Mutating a minibinder against annexin

The target was an annexin from Pentapetalae: MATLIALDHPSPVGDAEALRKACQGWGTDEKAIISIIGHRNAVQRKLIRQAYEEIYHEDLVKRLESELSGDFEKAVNRWILDPADRDAVMANVAIKETIPDYRVIIEISCIRSPEELLAVKRAYQNRYKYNGDEINEALADSEADILHNVIKEKALNHEEIFRIVSTRSKAQLMATLNCFKDDHGSSITKHLVDDPADQYLLALRTAIRCINDPQKYYEKVMRNALNKAGTNEDALTRVIVTRAEKDLNEIKELYYKRNSVSLDHDVANETSGDYKEFLLTLLGKED

The starting design was a 65-residue minibinder: EEEEEEEIEVANIYRLRFVVLLARAKSKKSFELAIQFFERFLEGNLTEEEMEELFEKTLKEIEKN

Every structure and binding outcome here came from computation rather than experiment.

1. Arg17Glu + Lys28Pro + Lys57Glu was predicted to leave the binder holding the target far less tightly. In the binder, Lys28 of helix 2 had rested against target Tyr200, Lys57 of helix 3 had grazed target Ile146, and Arg17 of helix 1 had lacked a steady partner. The mutant could not be placed reliably, so contacts could not single out a cause. The starting design remained the current lead.

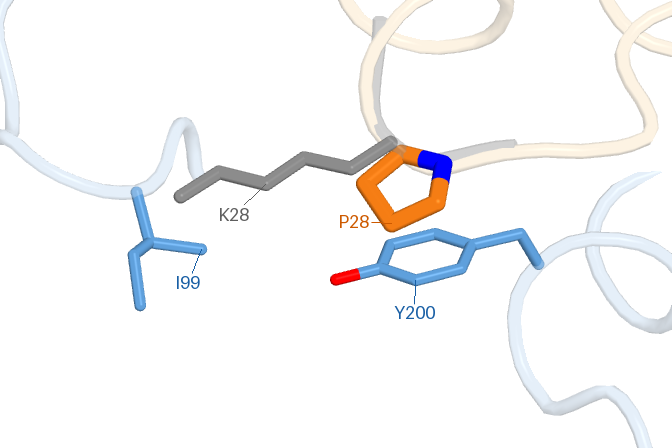
Lys28Pro overlaid on the earlier pose, with the old side chain gray, the new one orange, and target Ile99 and Tyr200 blue. The close-ups each come from a single predicted structure, whose polar contacts are dashed; some don't hold up in repeat predictions, and the text doesn't count them.

2. Phe41Ala + Leu42Tyr + Glu53Leu and its computed consequence for complex formation: a large loss. On helix 2, Phe41 had lain against target Leu117 and Lys121, and Leu42 against target Lys121 and Tyr124; Glu53 on helix 3 had made no lasting contact. No dependable complex emerged. Removing one ring and crowding in another next door plausibly spoiled the fit, and the mutant was dropped.

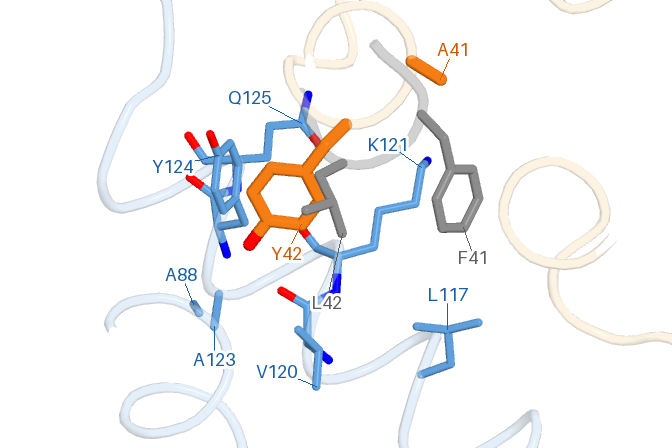
Phe41Ala + Leu42Tyr on the earlier pose, with target Leu117, Lys121 and Tyr124.

3. Next to the current lead, Lys28Pro + Gly44Phe + Asn45Asp was predicted to bind better. Pro28 kept the contact with target Tyr200. In the loop after helix 2, Gly44 had only brushed the target, whereas Phe44 met target Leu139 and made a backbone hydrogen bond to target Lys121. Asp45, replacing an unengaged asparagine, hydrogen-bonded to target Gln125. The binder shifted, bringing its Tyr14 onto target Ser109 and Leu117 while shedding some other packing. Better loop anchoring may explain the gain, though no mutation was tested alone. All three were carried forward.

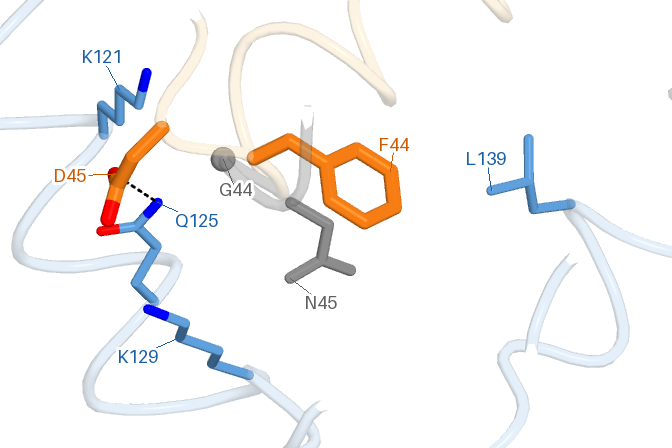
Gly44Phe + Asn45Asp in the new pose, with target Lys121, Gln125 and Leu139.

4. Ala23Ile was expected to leave the binder less tightly bound. Ala23 on helix 1 had touched target Leu204, and isoleucine also reached target Phe162 and Val165. However, the binder moved, and its Tyr14 lost target Ser109 and Leu117. The branched side chain may have gained local packing by displacing the helix. Alanine was retained.

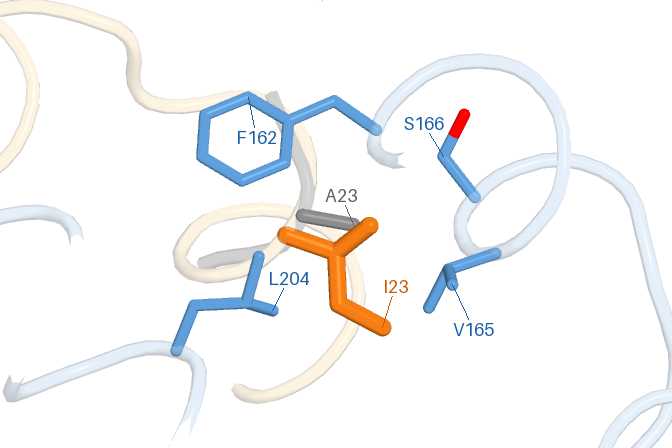
Ala23Ile in the new pose, with target Phe162, Val165 and Leu204.

5. For Arg15Asp + Ala23Val, the modelled effect on complex formation was a large loss. Arg15 on helix 1 had stretched along target Ser109, Cys110 and Pro114 and hydrogen-bonded to the backbone of target Arg112, while Ala23 had met target Leu204. The mutant gave no trustworthy pose and was discarded. Aspartate is short and cannot donate that bond, and valine added branching at position 23 again, so either could have contributed.

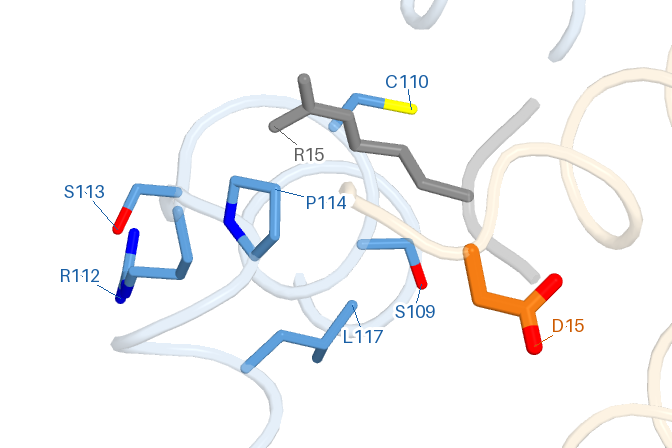
Arg15Asp on the earlier pose, with target Ser109, Cys110, Arg112 and Pro114.

6. Compared with the current lead, Ile8Glu + Phe31Arg bound worse in the prediction. Ile8 on helix 1 had contacted target Pro114 and Glu115; Glu8 met target Pro114 and Leu118 but put a like charge near target Glu115. Phe31 on helix 2 had nestled among target Tyr102, Tyr200 and Ala203. Arg31 kept only Tyr200 of these, adding a hydrogen bond to the backbone of target Gln199. Repulsion and lost aromatic packing were both plausible costs, and neither mutation was kept.

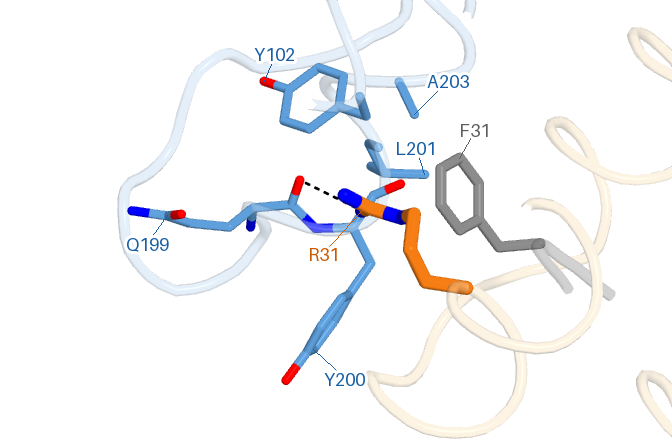
Phe31Arg with target Tyr102, Gln199, Tyr200 and Ala203.

7. Leu22Gly + Lys26Asn + Lys57Gly was predicted to loosen the binder's hold. Leu22 on helix 1 had leaned on target Ile106, whereas Gly22 merely skimmed target Tyr200 and Ala203 in a shifted pose. Loop position 26 stayed marginal, and Gly57 scarcely reached target Ile146. Losing hydrophobic packing probably hurt, and the glycines may also have destabilized their helices. The current lead stood.

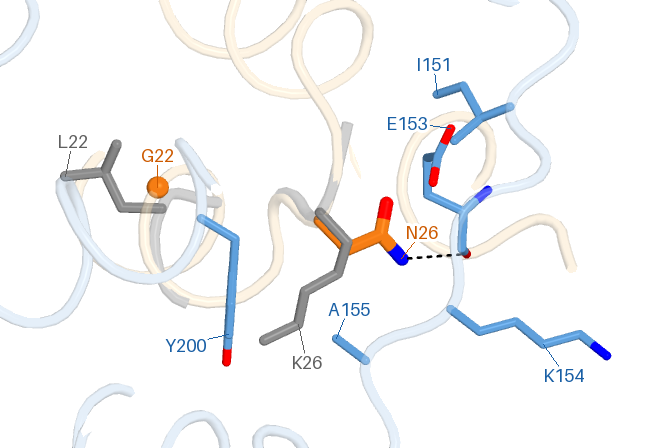
Leu22Gly + Lys26Asn in the new pose, with target Ile151, Lys154 and Tyr200.

8. Ile8Pro + Val19Met + Leu33Glu and its predicted consequence for complex formation: little difference. Pro8 kept target Glu115 but lost target Pro114. On helix 1, Met19 preserved valine's contact with target Ile211 and added target Ala207, while position 33 on helix 2 stayed out of the interface. Small effects may have cancelled, or these sites may simply have been tolerant. The mutations were not adopted.

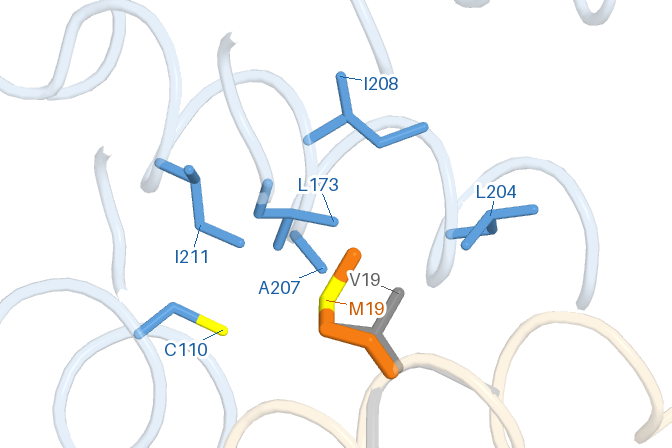
Val19Met in the new pose, with target Ala207 and Ile211.

9. Beside the current lead, Ala11Arg + Ile35Val + Glu61Ala was computed to bind worse. Ala11 on helix 1 had touched target Pro114; arginine added a hydrogen bond to its backbone and reached target Leu117 and Leu118. Val35 on helix 2 kept target Ile105 and gained target Ile95 and Pro100, while Ala61 on helix 3 gave up target Ile146. As the pose shifted, binder Glu7, Ile8 and Phe41 each lost packing, which may have outweighed the additions. The mutant was set aside.

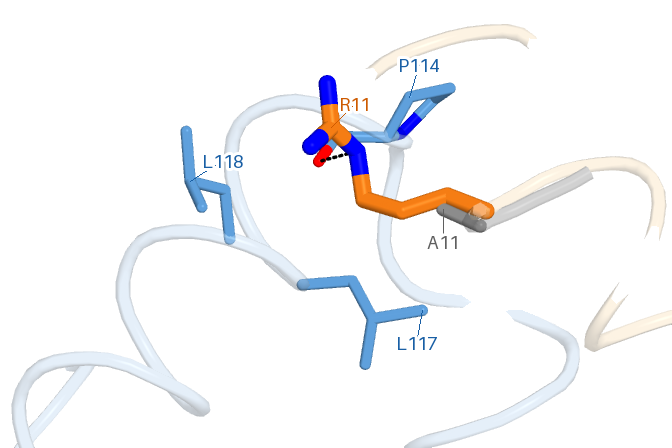
Ala11Arg in the new pose, with target Pro114, Leu117 and Leu118.

10. Ala25Leu was predicted to leave the binder holding the target more tightly. Ala25, in the loop after helix 1, had hardly reached target Tyr200, but leucine settled against it as the pose adjusted. The longer nonpolar side chain probably buried more of the aromatic ring. This mutant became the current lead.

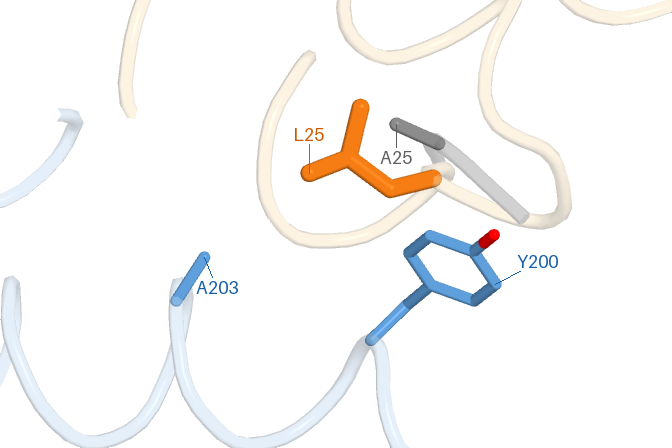
Ala25Leu in the new pose, with target Tyr200 and Ala203.

11. For Arg15Thr + Leu25Trp + Leu42Phe, the computed effect on complex formation was a large loss. Thr15 lost arginine's contact with target Pro114, although it kept target Cys110 and hydrogen-bonded to the backbone of target Ser109. Trp25 added target Ala203 and Phe42 added target Val120, each keeping its earlier partners. These contacts did not readily explain so large a drop; a shortened residue 15 or strain from the larger rings might have contributed. None was kept.

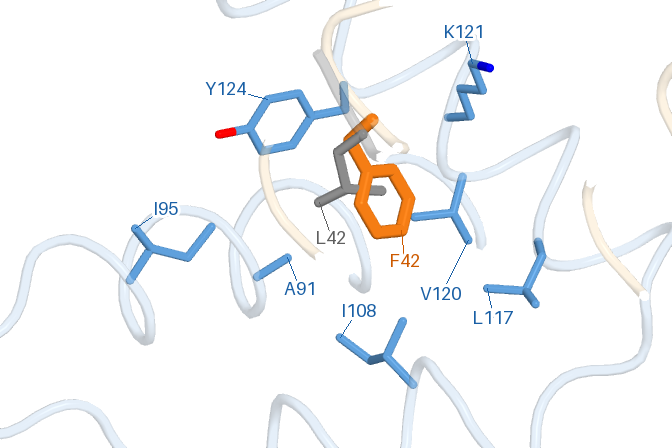
Leu42Phe with target Val120, Lys121 and Tyr124.

12. Next to the current lead, Arg24Tyr was modelled as binding worse. Neither side chain, at the end of helix 1, engaged the target steadily, so the effect was presumably indirect. In the altered pose, binder Ile8 left target Pro114 and binder Arg15 left target Ser109, while binder Glu39 gained a salt bridge with target Lys96. Arginine stayed.

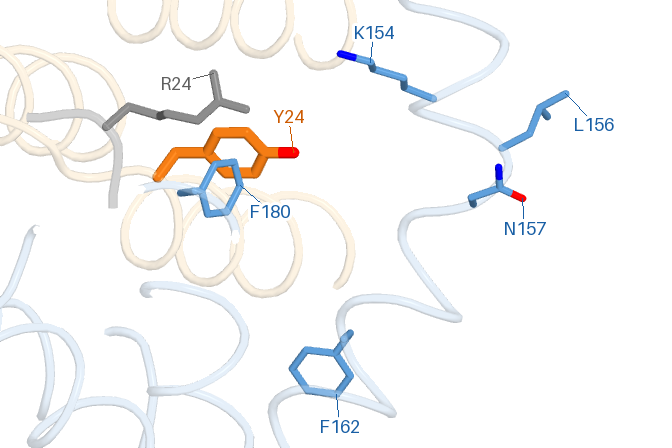
Arg24Tyr with target Lys154, Leu156 and Phe162.

13. Arg15Glu + Leu16Ile + Arg17Ala was expected to weaken the binder's grip. Among these helix 1 neighbours, Ile16 still met target Val165 and position 17 stayed unengaged. Glu15 kept target Pro114, reached target Leu117 and formed a salt bridge with target Lys170, but left target Ser109 and Cys110. The charge reversal was the likeliest cause, though it was not isolated. The current lead was unchanged.

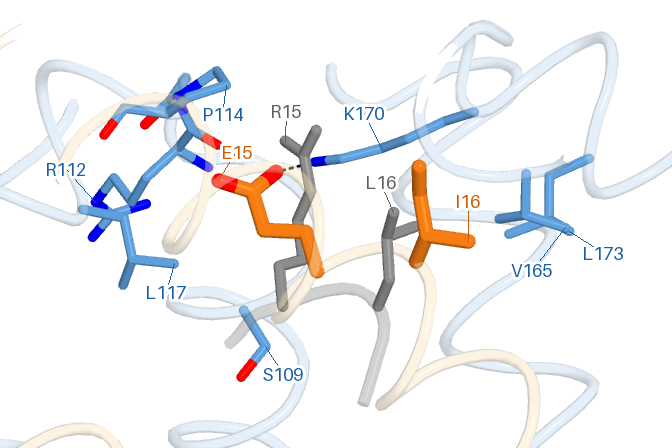
Arg15Glu + Leu16Ile with target Pro114, Leu117, Val165 and Lys170.

14. Phe41Arg + Leu54Glu and its predicted consequence for complex formation: a large loss. Phe41 had covered target Leu117 and Lys121, with a backbone hydrogen bond to the latter. Leu54 on helix 3 had no steady target partner but may have supported the binder's fold. As with the earlier mutant lacking Phe41, no reliable pose was found, suggesting that the ring mattered, although it was never replaced alone. Both mutations were dropped.

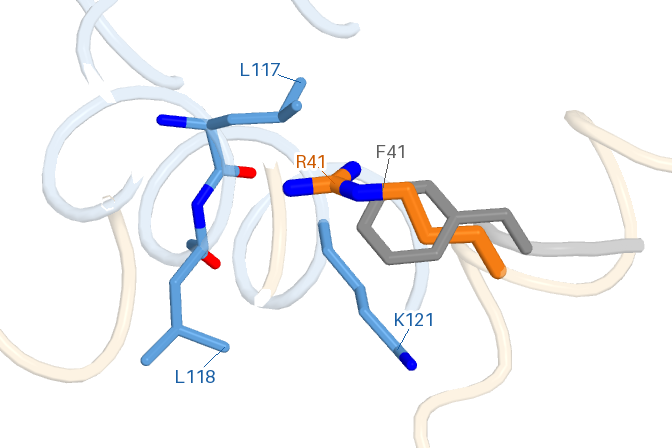
Phe41Arg on the earlier pose, with target Leu117, Leu118 and Lys121.

15. Against the current lead, Arg15Lys + Lys57Glu was predicted to bind better. Arg15 had lain along target Ser109, Cys110 and Pro114. Lys15 hydrogen-bonded to the backbones of target Ser109 and Arg112 and rested on target Pro114 and Leu117. Its flexible chain and ammonium group probably suited the carbonyls at this target helix end. Glu57 contacted target Ile146, where lysine had only grazed target Leu139, Ser142 and Glu143. Either mutation could have helped, and both were kept.

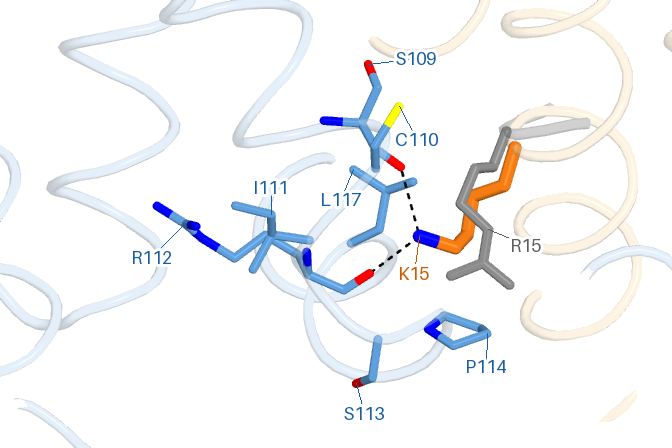
Arg15Lys with target Ser109, Arg112, Pro114 and Leu117.

The best design was mutant 15, predicted to bind far better than the start, with a confidently modelled interface. It carried Arg15Lys + Ala25Leu + Lys28Pro + Gly44Phe + Asn45Asp + Lys57Glu.

Its sequence was: EEEEEEEIEVANIYKLRFVVLLARLKSPKSFELAIQFFERFLEFDLTEEEMEELFEETLKEIEKN

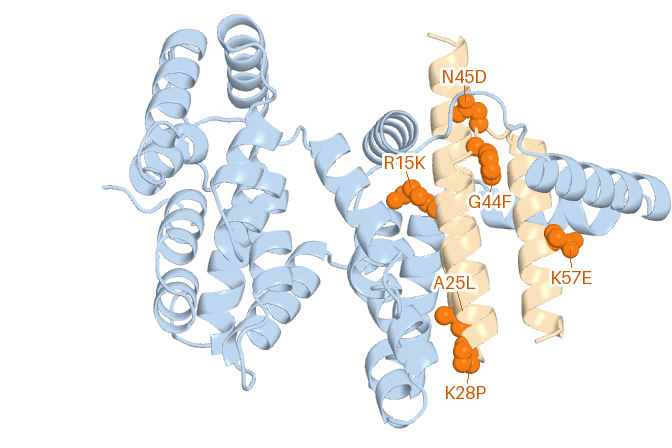
The final complex, with the target pale blue, the binder pale orange and side chains differing from the start as orange spheres.

The predictions favored a broad hydrophobic face on binder helices 1 and 2. Binder Phe18, Leu22, Ile35 and Phe38 covered the patch around target Ile105 and Ile106, Phe31 met target Tyr102, and Phe41 and Leu42 spanned target Leu117, Lys121 and Tyr124. Single mutations gave the clearest preferences: small alanine at position 23 beside target Leu204, arginine over tyrosine at 24, and leucine at 25 against target Tyr200.

Around that face, the favored designs had Tyr14 hydrogen-bonding to target Ser109, a long positive side chain at position 15 near the target backbone, and Phe44 and Asp45 securing the loop near target Lys121 and Gln125. The predictions disfavored mutants with acidic or short residues at 15, branching at 23, glycine at 22, or no aromatic ring at 31 or 41, though most of that evidence came from combined mutations. Glutamate at 17 was also suspect, since both its companions in mutant 1 appeared in the best design. Extra contacts alone did not ensure better predicted binding, particularly when existing ones were displaced.